# Mutating a nanobody against a Sulfuricurvum protein-glutamate methylesterase

The target is a protein-glutamate methylesterase from Sulfuricurvum: MNISSLILIGASTGGPGRIYSILSALESHFVGSVVIAQHMSAPFIPSFINQLQSIVSLPIISVNEPQKIKRAHIYVCSVTSELVLKGGEVWIEPMEEGDYPYNPQIDRLFASASSLPASMRRLGIILTGIGDDGALGALSLYESGGECLFESEESSIVYGMPRRAKELVSNAHVAGIVEIIERIKDFGGCRV

The starting binder is this nanobody: QVQLVESGGGLVQPGGSLRLSCAASGFTISDYNMGWFRQDPGKEREFVAALDRVLGLTAYADSVKGRFTISRDNAKNTLYLQMNNPKPEDTAVYYCARIGSPDISVDPRDVDYWGQGTQVTVSS

Here is the predicted structure of the unmutated complex.
């Protein structure tokens, strides 16, 4: 079994600092698979990955071509990307670029996780950001049996995306960044 | 009052180097996303380089990547563009820009304050 816990993180305004805090807290024995969709123009993604890689021991992979999702790996979407099941393994694939106002789209990533096997534990996290990208994707993930976790108003730099997600997935947990970090570590710990 | 004053433009030989400076006043440069744009006559301003306020992330247009470097000096409240190995196609008016959106952006429509510009001419 290549992976048993998949963590999806969506963020916009204020997200880079939150993601930095999350990854700096991951220990070398963390075995979760993490996929990050941060609203960011593609030219900034290489610099973002370089900064994140300097503070976390787990390999960070830029998704600019199809990648197999592996345990204890972090994936950063360079463009809108979707998870797919191929030959019993989970892959992440970049999608054809459209003329969307936001890159990468969080909704498409989260919704694509809805079709993964029920035996795979999935956690969708929506962090600080303007707008509502991710809310419909989080609903799709939740309805498929995934877990959802949204950043609280008190913790958010901009309480837009997590508020919209909570409106659609009202039973989902809400937490500040410190508790979100602890829940990520628990979800992707050494054992499933 | 916010002001951005570019300097350091002029004539440069291909393969040489030039450093543009942008002195900022009326705000603290490290509190904002900053960028450099350039404009040919009759065209829209195009992205050259940008620097993110939070993590210091950088981005460059493909045409200048590997040759130009954006940086800042917070003590001097100044943004820089180091232009190494310039080419004739780099000839343009270069503008310092304060990006008004909280997200880092390469879109000139997200700029809230422009400098007056400095001419860079790359001779043959």

All structures and changes in binding described here are computer predictions, not laboratory measurements.

1. Following Ala50Val in the binder's CDR2 loop (numbered sequentially along the chain), how does binding compare with the starting design? It is predicted to be far worse. Ala50 rests against the target's Phe44, and with valine no reliable bound arrangement emerges. The space beside that ring may be too tight for two extra methyl groups. The starting design remains the running best.

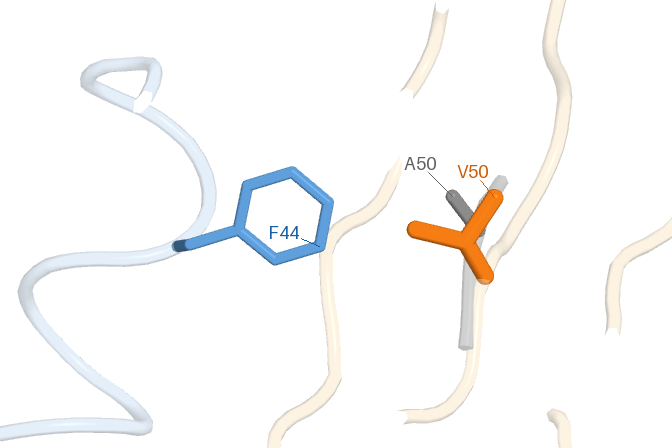
Ala50Val beside target Phe44, with the old side chain in gray, the new one in orange and the target's residues in blue. Here and below, any dashes link polar atoms that lie close in one sampled model; the text goes by what most predictions agree on, which may be fewer bonds.

2. Compared with the running best, does the Ala59Tyr version have improved binding? No, predicted binding declines sharply. Ala59, also in CDR2, lies against target Pro43 and Phe44, whereas the tyrosine version cannot be placed with confidence. A phenol ring probably overfills a spot suited to a methyl group, and alanine stays.

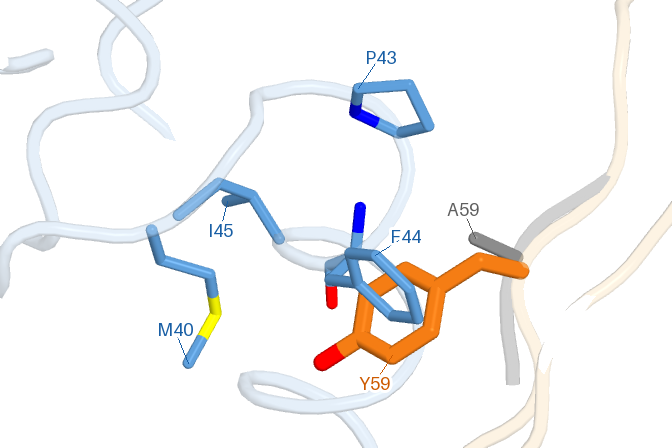
Ala59Tyr, overlaid on the earlier design's pose, with target Met40, Pro43, Phe44 and Ile45.

3. Is Ala59Ile favorable or unfavorable for binding? Strongly unfavorable, the prediction says, so it is dropped. Isoleucine is nonpolar, like the target's Pro43 and Phe44 that alanine touches, yet it yields no convincing complex. This suggests that matching the surface's greasy character is not enough when the side chain is bulky.

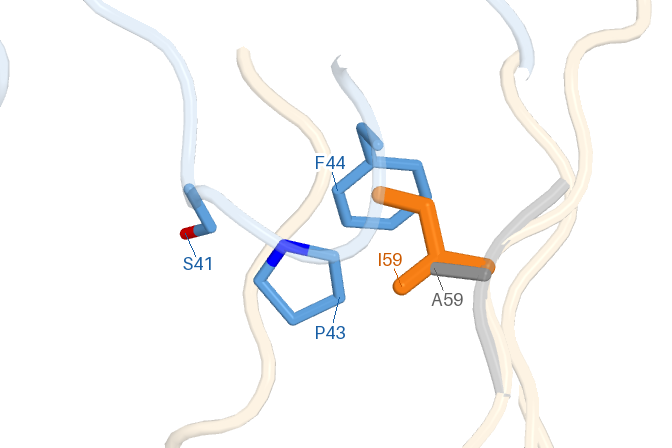
Ala59Ile, overlaid on the earlier design's pose, with target Ser41, Pro43 and Phe44.

4. Does Ala59Pro make this nanobody a weaker binder? Yes, it is predicted to be much weaker, and alanine is again retained. The fit against target Pro43 and Phe44 gives way to an uncertain placement. Proline is compact, but it restricts the backbone and removes an amide hydrogen, which may distort this stretch of CDR2.

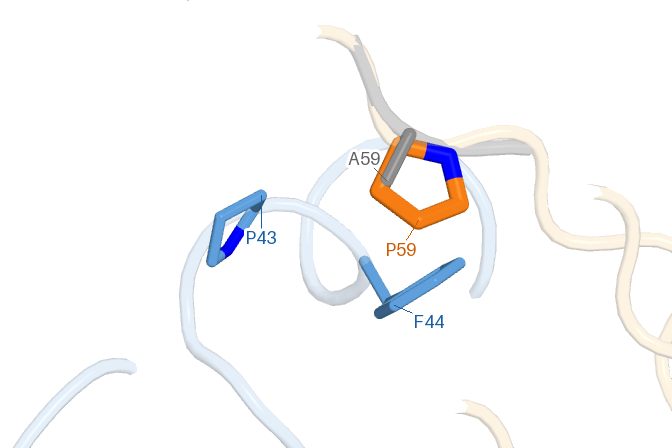
Ala59Pro, overlaid on the earlier design's pose, with target Pro43 and Phe44.

5. How does Leu57Gly alter the way the binder recognizes the target? Modeled recognition worsens greatly. Leu57 in CDR2 reaches target Met40, Ser47, Phe48 and Gln51, while the glycine version has no well-defined docking position. Removing the side chain probably leaves a hole in the packing and loosens the loop. Leucine stays.

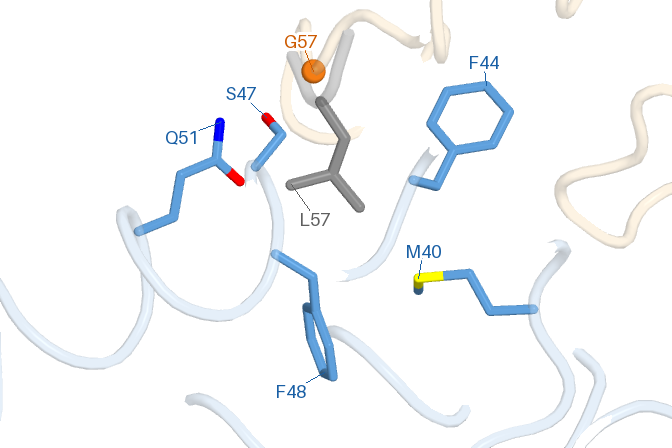
Leu57Gly among target Met40, Phe44, Ser47, Phe48 and Gln51.

6. Following Arg109Glu in CDR3, how does the binder compare with the running best? It is predicted to bind better, and the mutation is carried forward. Neither arginine nor glutamate makes a lasting contact with the target, so contacts do not explain the gain. Reversing the charge might affect loop shape or longer-range electrostatics.

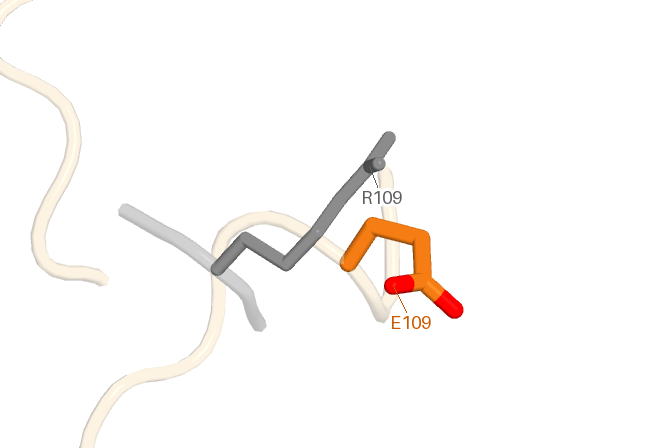
Arg109Glu, with no target residue near enough to be drawn.

7. Does the Ala50Trp version improve on the running best? No, computed binding falls steeply, and the mutation is discarded. Alanine's contact with target Phe44 is replaced by no dependable interface. Tryptophan can stack with phenylalanine when there is room, but this result, like the one for valine, suggests there is little.

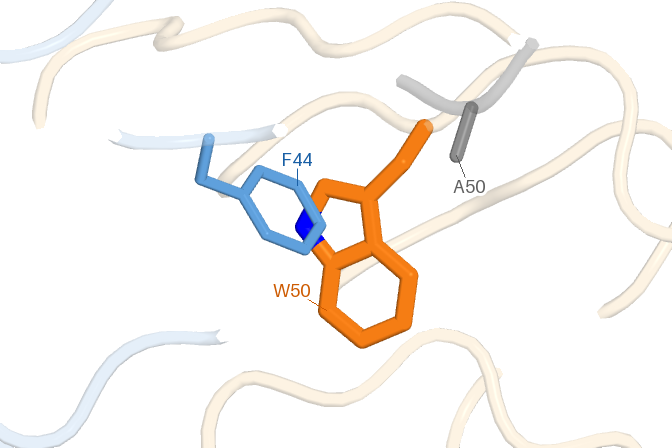
Ala50Trp beside target Phe44.

8. Is Ile104Leu in CDR3 favorable or unfavorable? It is predicted to be favorable and joins the running best. Both residues nestle against target Met40 and Phe44 and hydrogen-bond through their backbone to target Ser41, including a backbone-to-backbone bond. Elsewhere, binder Leu57 loses touch with target Met40. The contacts offer no clear reason for the gain, though moving the side chain's branch away from the backbone may ease the fit.

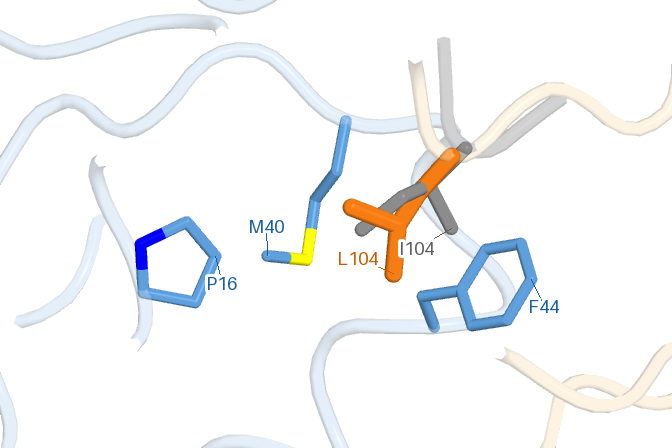
Ile104Leu with target Pro16, Met40 and Phe44.

9. Does Thr58Gln in CDR2 weaken the binder? No, predicted binding is about unchanged. Threonine and glutamine both hydrogen-bond to target Ser47 through their backbone, which plausibly explains why exchanging these side chains matters so little. The running best keeps threonine.

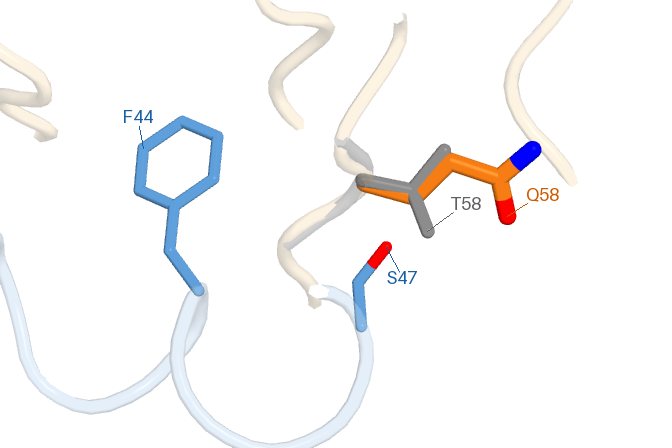
Thr58Gln with target Phe44 and Ser47.

10. How does Val106Phe in CDR3 alter recognition of the target? Recognition is predicted to become far worse, so valine remains. Val106 sits against target Ser41 and Phe44 and forms a backbone hydrogen bond to that serine. With phenylalanine the binder's position is unresolved, perhaps because the larger ring pushes the loop away from these partners.

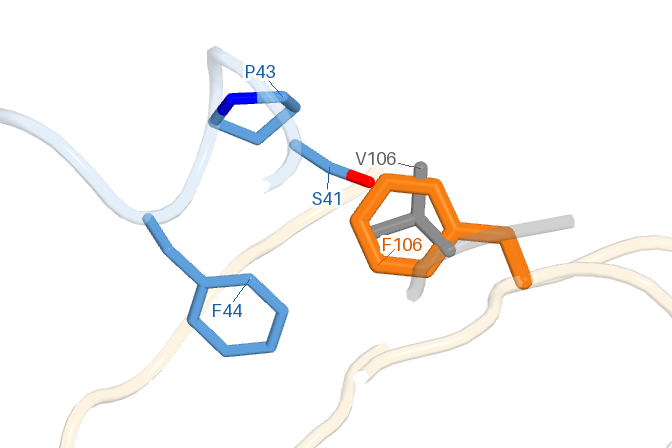
Val106Phe with target Ser41, Pro43 and Phe44.

11. Following Asp103Tyr in CDR3, how does binding compare with the running best? It is computed to be better, and tyrosine is adopted. Aspartate hydrogen-bonds to target Thr13. Tyrosine instead lies against target His39, Met40 and Tyr102 and hydrogen-bonds to the backbone of target Ser41 and Asn103. Binder Pro102 also gains contact with target Ile130, and binder Val106 with target Pro43. The likely advantage is that tyrosine offers a broad ring for packing while still carrying a polar tip.

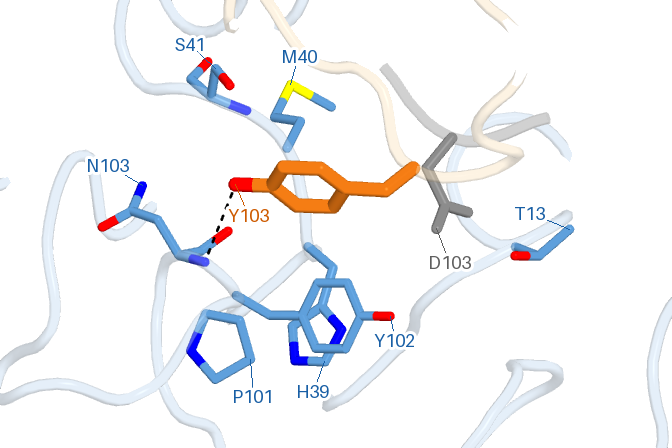
Asp103Tyr with target Thr13, His39, Met40, Ser41, Pro101, Tyr102 and Asn103.

12. Set against the running best, does the Ala59Trp version bind better? No, it is expected to bind far worse and is set aside. Ala59 still touches target Pro43 and Phe44, and tryptophan leaves no trustworthy bound structure. As with tyrosine and isoleucine here, crowding is a reasonable explanation.

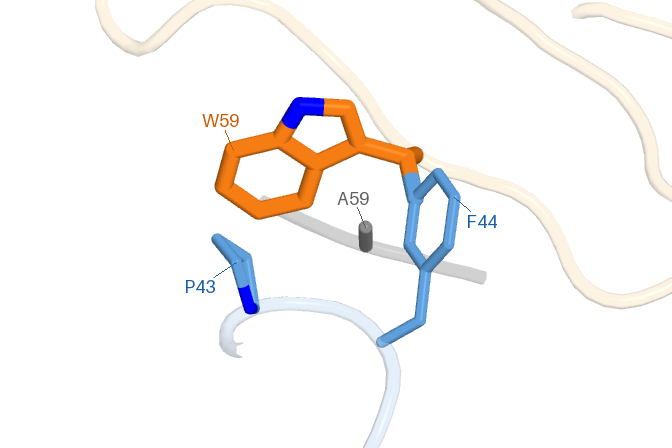
Ala59Trp beside target Pro43 and Phe44.

13. Is Val54Ser in CDR2 favorable or unfavorable? Neither; it looks neutral in the prediction, and valine is kept. Neither residue consistently touches the target, so trading a nonpolar side chain for a small polar one probably leaves the interface undisturbed.

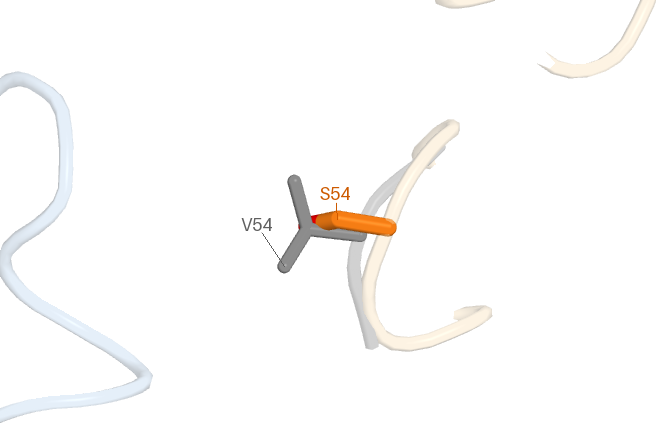
Val54Ser, with no target residue near enough to be drawn.

14. Does Leu57Lys make the nanobody a weaker binder? Yes, a far weaker one by prediction, so leucine stays. In the running best, Leu57 tucks against target Phe44, Ser47, Phe48 and Gln51, but the lysine version settles into no clear binding mode. Glycine and lysine both remove a branched hydrophobic group, and lysine may add the cost of burying a charge.

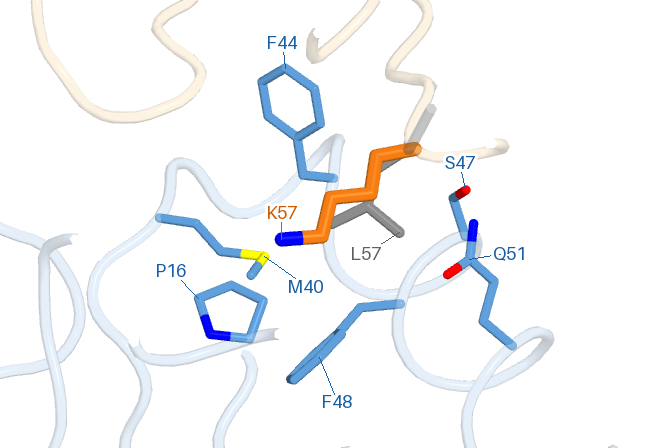
Leu57Lys, overlaid on the earlier design's pose, with target Pro16, Met40, Phe44, Ser47, Phe48 and Gln51.

15. How does Leu55Phe in CDR2 alter recognition? Modeled recognition is essentially unchanged, and the mutation is not taken up. Leucine touches target Pro16 and makes a backbone hydrogen bond to target Gln51. Phenylalanine preserves both and also reaches target Gly17. There seems to be room for a ring, but the added contact brings no evident benefit.

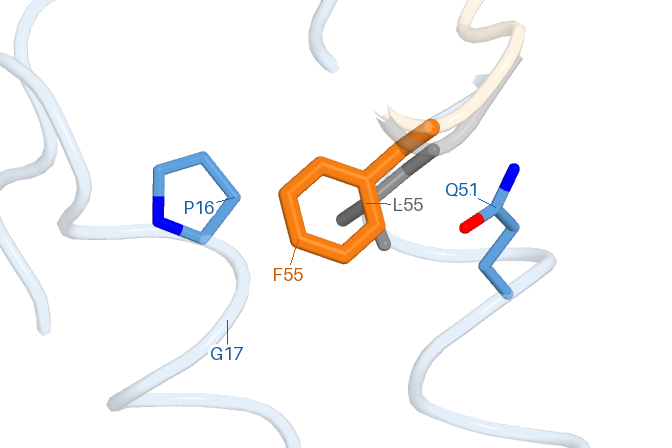
Leu55Phe with target Pro16, Gly17 and Gln51.

16. Following Ala50Trp, now with binder Leu104 and Tyr103 in place, how does binding compare with the running best? It is again predicted to be far worse, and alanine stays. Ala50 still meets target Phe44, while the tryptophan version cannot be reliably positioned. The CDR3 mutations apparently open no extra space here.

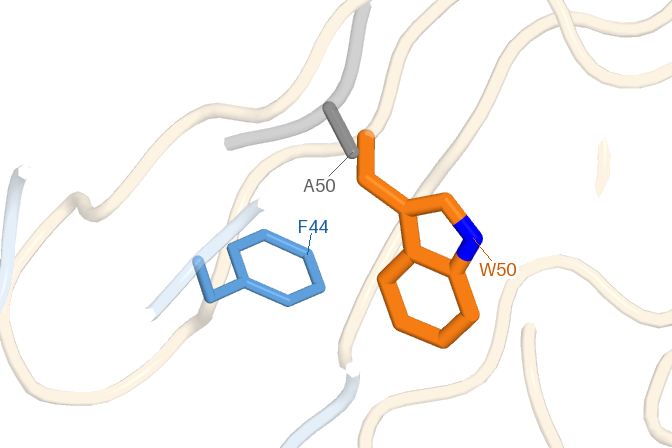
Ala50Trp next to target Phe44.

The best design overall carries Arg109Glu, Ile104Leu and Asp103Tyr and is predicted to bind far better than the start: QVQLVESGGGLVQPGGSLRLSCAASGFTISDYNMGWFRQDPGKEREFVAALDRVLGLTAYADSVKGRFTISRDNAKNTLYLQMNNPKPEDTAVYYCARIGSPYLSVDPEDVDYWGQGTQVTVSS

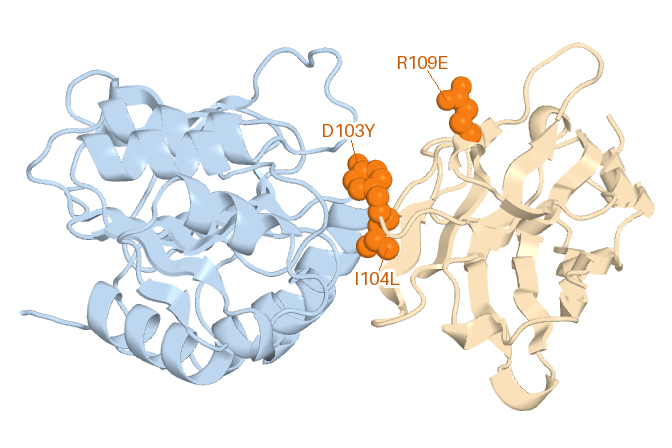
The whole final complex, with the target in pale blue, the binder in pale orange and the side chains that differ from the start as orange spheres.

The predictions favor a binder that fits closely around target Phe44, using Ala50, Leu57 and Ala59 from CDR2 and Leu104 and Val106 from CDR3, with framework Phe47 against the neighboring target Pro43. Among the residues tried, they prefer tiny alanines at binder positions 50 and 59, hydrophobic leucines at 57 and 104, and compact valine at 106. Added bulk pays off at binder position 103, where tyrosine combines packing with hydrogen bonds to the target's backbone. Glutamate is preferred to arginine at 109, for reasons the contacts do not reveal.

The binder's backbone supplies further hydrogen bonds, to target Ser41, Ser47 and Gln51, and binder positions 54, 55 and 58 each tolerate the one substitution tried. For predicted binding, the changes to avoid in the binder are larger side chains at 50, 59 or 106, proline at 59, and removing or charging the side chain at 57.